The binder, a nanobody, covered a surface of its target, a virulence factor domain-containing protein, where a helical region met a set of strands. The helical side offered exposed phenylalanines among acidic residues, and the strands carried a tryptophan, valines and arginines. All structures and binding outcomes here were computed, and none came from an assay.

Target sequence: MAKLKIVYWNDIPGQVVVRVGRRSTRIRLPARFMRAIERASYRLKKQGKDAFFDPWHDVDQPFDGDIREQAKVLVRTLEEHYSEEVLDKLIRASGKDETRSLDS

Starting nanobody: EVQLVESGGGLVQPGRSLTLSCAASGFTISDYFMGWYRQAPGKQRELVAAIYRSFTDYADSVKGRFTISRDNAKNSIYLQMNSLRPEDTALYYCARADFPGSDSFEVWGQGTQVTVSS

Residues were numbered sequentially along each chain, without an antibody scheme. At the start, binder Phe33 in CDR1 and Ala50, Tyr52 and Phe55 in CDR2 gathered around target Phe52 and Phe53. In CDR3, binder Phe99 and Pro100 lay against target Trp56, while binder Asp103 and Glu106 formed salt bridges with target Arg26. This design was the first baseline, meaning the best design so far, against which each candidate was compared.

## Candidate 1

Phe55→Ile + Asp57→Tyr, both in CDR2, rendered the binder less sticky toward the target in the prediction. Binder Phe55 had rested against target Glu38, Ser41, Tyr42 and Phe52, and binder Asp57 against target Phe53. The variant could not be placed reliably. Losing the broad ring at 55 was a plausible cost, but the pair did not separate the two effects.

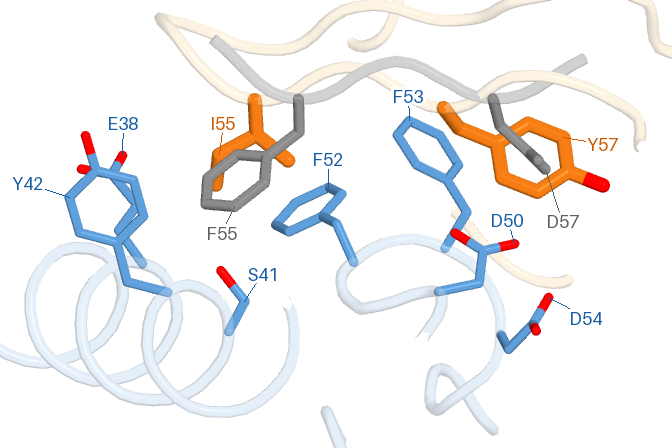
Phe55→Ile + Asp57→Tyr near target Glu38, Tyr42, Phe52 and Phe53, with old side chains gray, new ones orange and target residues blue. Throughout, dashed lines are the polar contacts of just the one model drawn; the text follows the consensus of the predictions, so the two can differ.

## Candidate 2

The Tyr32→Phe + Ser104→Met variant was expected to bind about as tightly as the baseline. Neither ring at CDR1 position 32 made lasting contact. In CDR3, methionine lay against target Arg26, which serine had only grazed, but the pair brought no net benefit and was dropped.

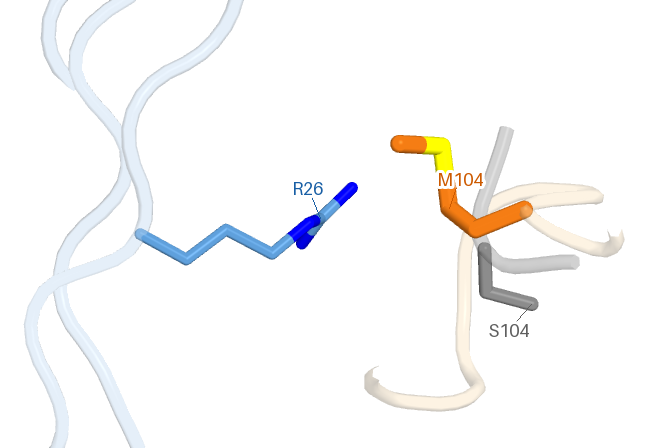
Ser104→Met beside target Arg26.

## Candidate 3

Bearing Asp98→Leu in CDR3, the binder had essentially unchanged predicted affinity. Aspartate had only brushed target Arg28. In a shifted pose, leucine touched target Val17 and made a backbone hydrogen bond to target Gln15, and binder Tyr32 reached target Arg26. However, binder Phe33 lost target Phe52 and binder Tyr52 lost target Glu38, perhaps cancelling the gains. The baseline stayed.

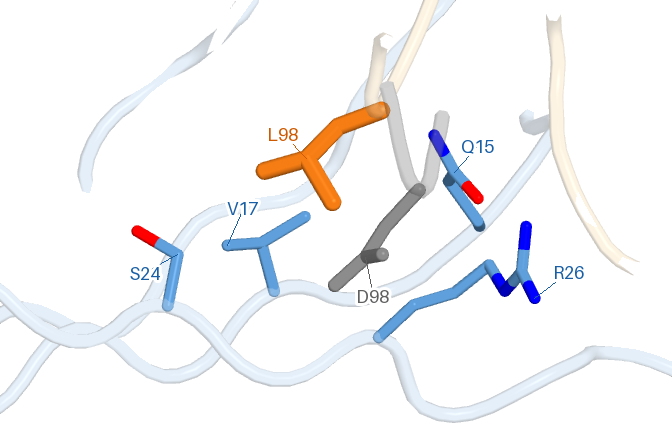
Asp98→Leu near target Gln15, Val17, Ser24 and Arg26, with the old binder laid onto the new pose.

## Candidate 4

Evaluated Phe33→Val + Tyr52→Ile + Arg53→Leu + Asp103→Asn; the computed verdict was detrimental. The set removed two rings from around target Phe52, along with the charges that had paired binder Arg53 with target Glu38 and binder Asp103 with target Arg26. No dependable pose emerged, and no single loss could be blamed.

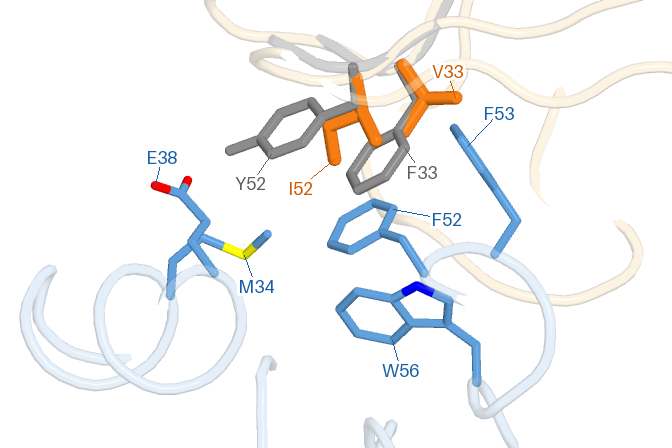
Tyr52→Ile + Phe33→Val near target Met34, Glu38, Phe52 and Phe53, with the variant laid onto the baseline pose.

## Candidate 5

Tyr32→Arg + Tyr52→Phe + Asp98→Glu + Pro100→Gly made the modelled binder far less sticky. Binder position 52 lost the hydroxyl that had bonded to target Glu38, and flexible glycine replaced the proline that had met target Trp56. Either could have mattered, but the variant's placement was too uncertain to tell.

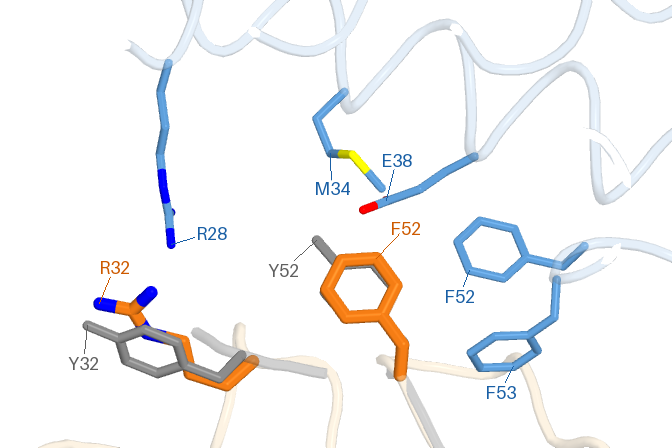
Tyr52→Phe + Tyr32→Arg, superimposed on the baseline pose, with target Arg28, Met34, Glu38 and Phe52.

## Candidate 6

Compared with the baseline, Tyr52→Arg + Arg53→Lys + Phe55→Tyr + Pro100→Leu was expected to bind much more weakly. All three original CDR2 residues had contacted target Glu38, and binder Pro100 had leaned on target Trp56. The new contacts could not be established. Disturbing the helical and strand sides together may have been too much to accommodate.

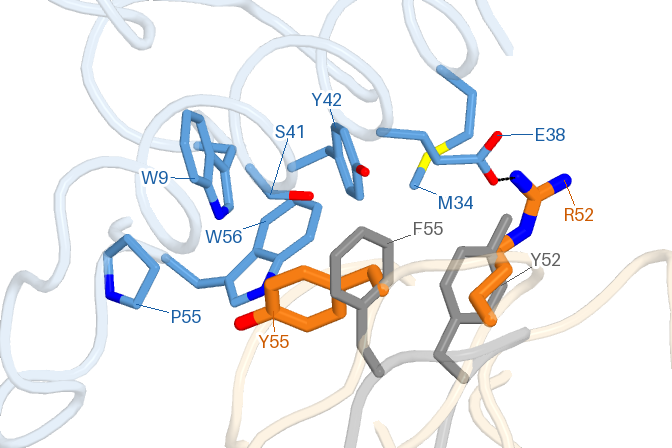
Phe55→Tyr + Tyr52→Arg among target Met34, Glu38, Ser41, Tyr42 and Trp56.

## Candidate 7

With Asp57→Tyr alone, the binder held the target with about the same predicted strength. Tyrosine kept the contact with target Phe53 and removed a negative charge beside target Asp54, which apparently was not enough to help. It was not retained, but the result pointed to Phe55→Ile as the likelier liability in candidate 1.

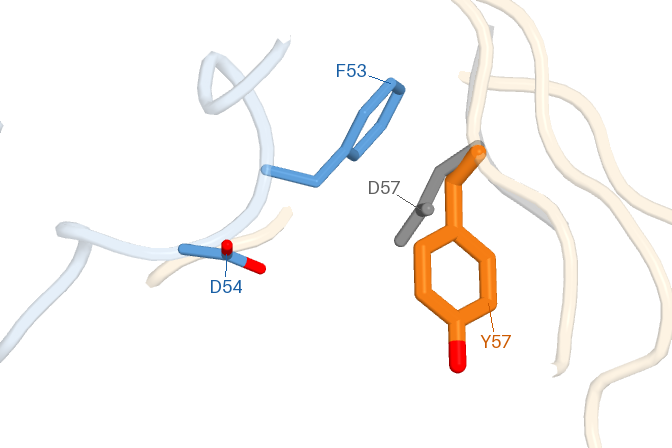
Asp57→Tyr beside target Phe53 and Asp54.

## Candidate 8

Assessed Thr56→Ser in CDR2; the predicted effect was inconsequential. Both residues only skimmed target Asp50 and Phe53, so threonine's methyl group seemed to contribute little. Binder Tyr52 picked up a contact with target Phe53, but the baseline stood.

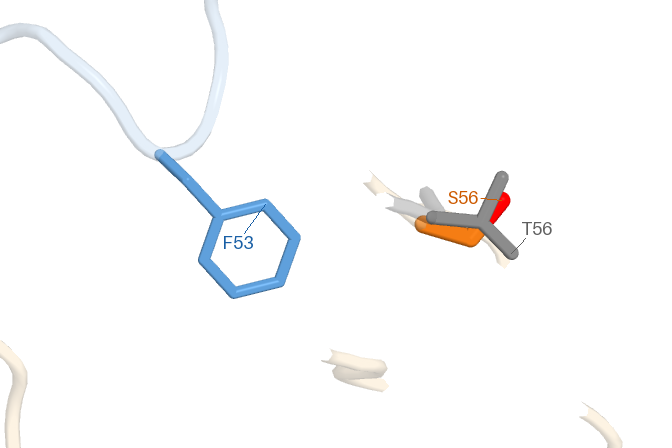
Thr56→Ser near target Phe53.

## Candidate 9

Asp31→Tyr + Phe33→Thr + Ala50→Gly + Asp98→Asn left the binder far less sticky in the calculation, with no trustworthy pose. The two aspartates had scarcely reached target Arg28, whereas binder Phe33 and Ala50 had both pressed on target Phe53. Shrinking those two probably cost nonpolar packing, although neither substitution was tested alone.

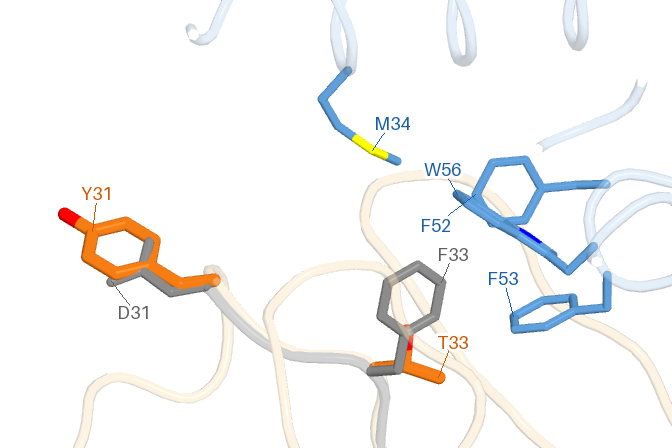
Phe33→Thr + Asp31→Tyr, overlaid on the baseline pose, with target Met34, Phe52, Phe53 and Trp56.

## Candidate 10

The Asp57→Lys variant was expected to bind more tightly than the baseline. Lysine preserved this CDR2 position's contact with target Phe53 and turned the like-charge encounter with target Asp54 into a salt bridge. Since neutral tyrosine had made no difference, the gain seemed to come from supplying an opposite charge. This variant became the baseline.

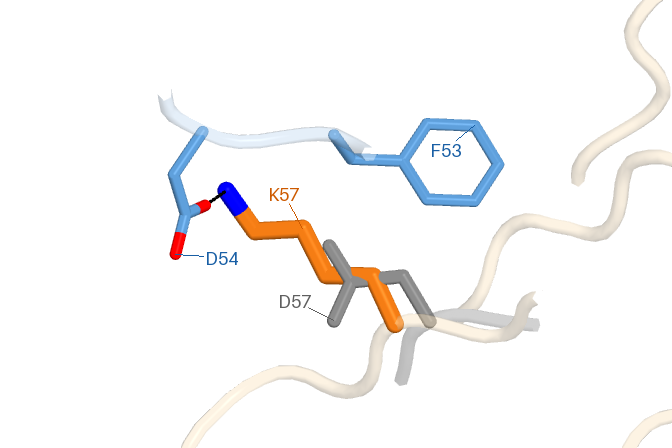
Asp57→Lys beside target Phe53 and Asp54.

## Candidate 11

Carrying Phe99→Tyr in CDR3, the binder showed about the same computed affinity. The pose shifted, and the ring kept target Val7 and Trp56 but exchanged target Gly14, Gln15, Arg26 and Met34 for packing and a hydrogen bond with target Asp58. Among other changes, binder Phe33 gained target Trp56, while binder Ser54 lost a backbone hydrogen bond to target Lys45. The trade appeared even, and the substitution was set aside.

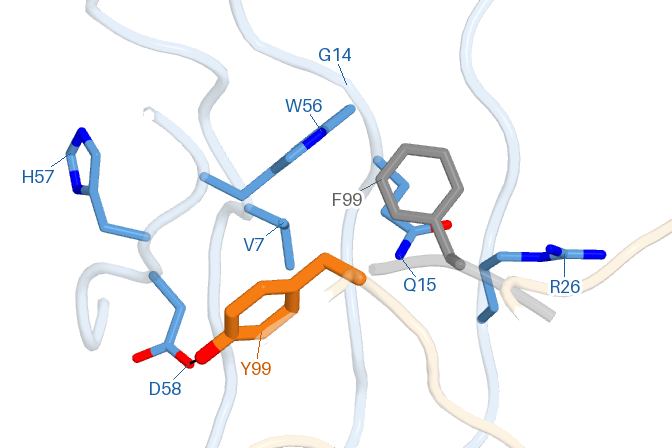
Phe99→Tyr among target Val7, Gln15, Trp56 and Asp58.

## Candidate 12

Evaluated Ile29→Val + Asp98→Leu + Phe99→Tyr + Ser102→Arg; the predicted verdict was beneficial, and all four entered the baseline. Binder Asp98 had lacked a steady partner, but in the shifted pose Leu98 lay against target Val17, Ser24 and Arg26, with a backbone hydrogen bond to target Gln15. Binder Tyr99 again bonded to target Asp58, while binder positions 29 and 102 made no lasting contact before or after.

Elsewhere, binder Asp31 engaged target Arg26 and Arg28, though binder Tyr52 and Ser54 lost their hydrogen bonds. Leu98 and Tyr99 had each been neutral alone, the former on an earlier baseline. They may have supported one another along the strands, but indirect help from the other two substitutions could not be excluded.

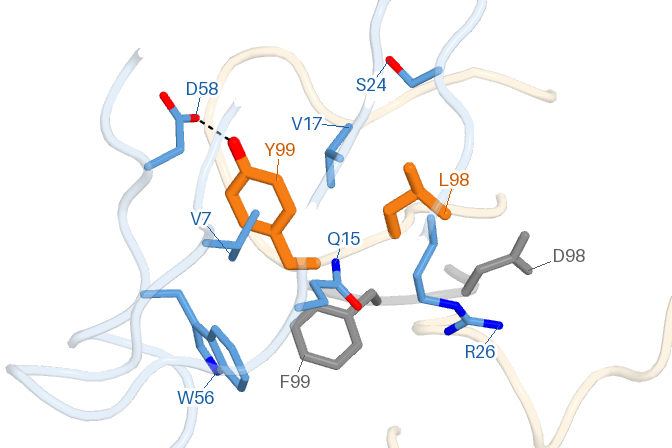
Phe99→Tyr + Asp98→Leu with target Val7, Gln15, Val17, Ser24, Arg26 and Asp58.

## Candidate 13

Gly101→Arg rendered the modelled binder neither more nor less sticky and was not kept. Where glycine had made no steady contact, arginine reached from CDR3 to form a salt bridge with target Asp58. The cost of desolvating and ordering a long side chain may have offset the attraction.

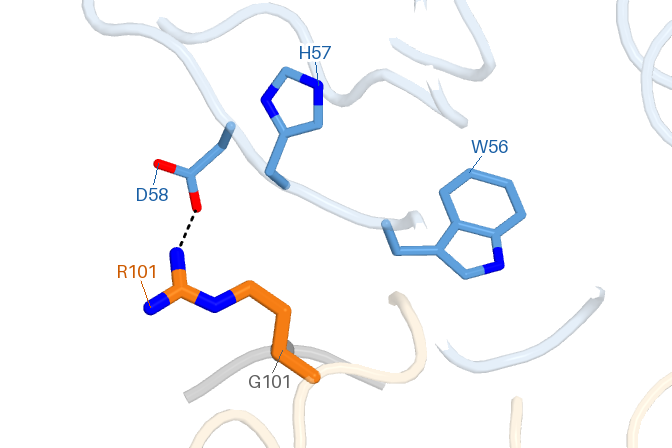
Gly101→Arg near target Trp56, His57 and Asp58.

## Candidate 14

Arg53→Gly + Ser54→Thr + Lys57→Asp + Tyr99→Phe was expected to bind more weakly than the baseline. Binder positions 53 and 57 lost their salt bridges to target Glu38 and Asp54, respectively, and position 99 lost its hydrogen bond to target Asp58. Binder position 54 remained without a steady partner. Candidate 10 made the reversal at 57 a reasonable suspect, but the set did not isolate it.

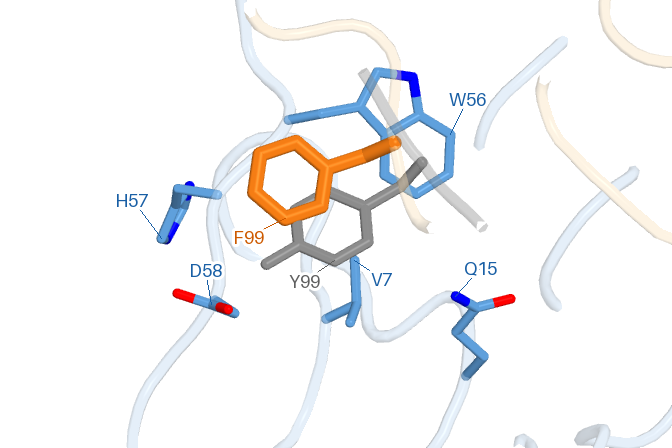
Tyr99→Phe near target Val7, Trp56 and Asp58.

## Candidate 15

Bearing Phe55→Ile alone, the binder was predicted to hold the target less strongly. Isoleucine still met target Phe52 and Phe53 but no longer reached target Glu38. A flat ring seemed to span this part of the helical surface better than a shorter, branched side chain, consistent with candidate 1.

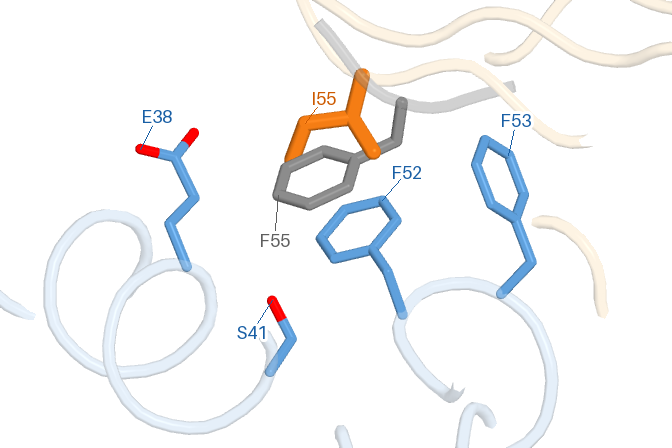
Phe55→Ile among target Glu38, Ser41, Phe52 and Phe53.

## Candidate 16

Assessed Arg53→Gly + Ala97→Gly; the computed verdict was beneficial, and both were carried forward. Removing binder Arg53 gave up a salt bridge with target Glu38 and contact with target Met34, but also took a positive charge away from target Arg28. Neither residue at CDR3 position 97 made steady contact, while binder Glu106 gained hydrogen bonds to target Ser24. Reduced repulsion or freer loops might have explained the gain, but the two substitutions were not separated.

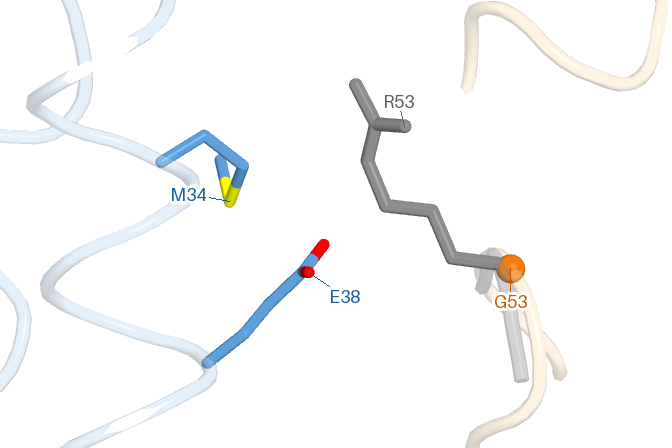
Arg53→Gly near target Met34 and Glu38.

## Candidate 17

Phe55→His rendered the binder stickier in the prediction and joined the baseline. Histidine kept the contacts with target Phe52 and Phe53 and hydrogen-bonded to target Glu38, which phenylalanine had merely rested against. Taken with the isoleucine result, this suggested that the site suited a flat ring with a polar edge.

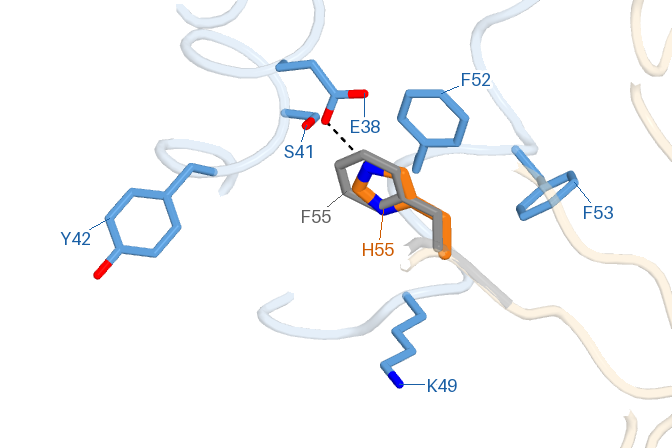
Phe55→His among target Glu38, Ser41, Phe52 and Phe53.

## The overall best design

Candidate 17 was the best design, with far better predicted binding than the start. It carried Ile29→Val + Arg53→Gly + Phe55→His + Asp57→Lys + Ala97→Gly + Asp98→Leu + Phe99→Tyr + Ser102→Arg, and its interface was modelled with confidence.

Final sequence: EVQLVESGGGLVQPGRSLTLSCAASGFTVSDYFMGWYRQAPGKQRELVAAIYGSHTKYADSVKGRFTISRDNAKNSIYLQMNSLRPEDTALYYCARGLYPGRDSFEVWGQGTQVTVSS

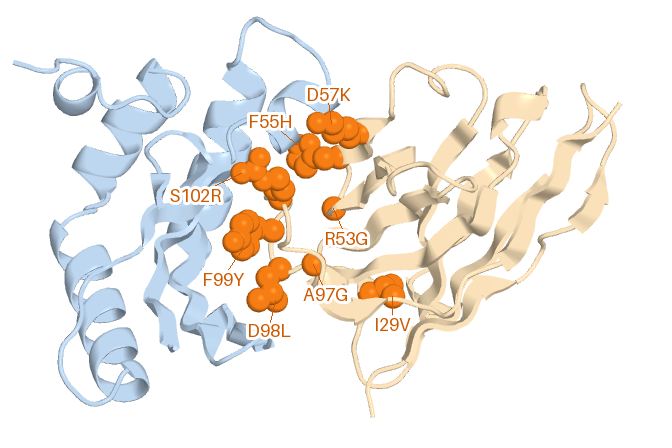
The whole final complex, with the target pale blue, the binder pale orange and side chains that differ from the start as orange spheres.

## What the predictions favored

On the helical side, the predictions favored nonpolar packing around target Phe52 and Phe53, supplied by binder Phe33, Ala50, Tyr52 and Pro100, with matched polar groups alongside. The clearest preferences were a hydrogen-bonding ring at binder position 55, facing target Glu38, and a positive side chain at 57, facing target Asp54. Each kept the existing packing while adding a polar partner.

Along the strands, they favored binder Leu98 against target Val17 and binder Tyr99 between target Val7 and Asp58, though only within a larger set of substitutions. Glycines at binder positions 53 and 97 were likewise supported only as a pair. Binder Asp31 and Tyr32 on target Arg26, and binder Glu106 on target Ser24, completed the interface.

The predictions argued against isoleucine at binder position 55, an acidic residue at 57, and sets of substitutions that replaced binder Phe33, Tyr52 or Pro100. An added contact alone, even the salt bridge from binder position 101, did not guarantee better predicted binding.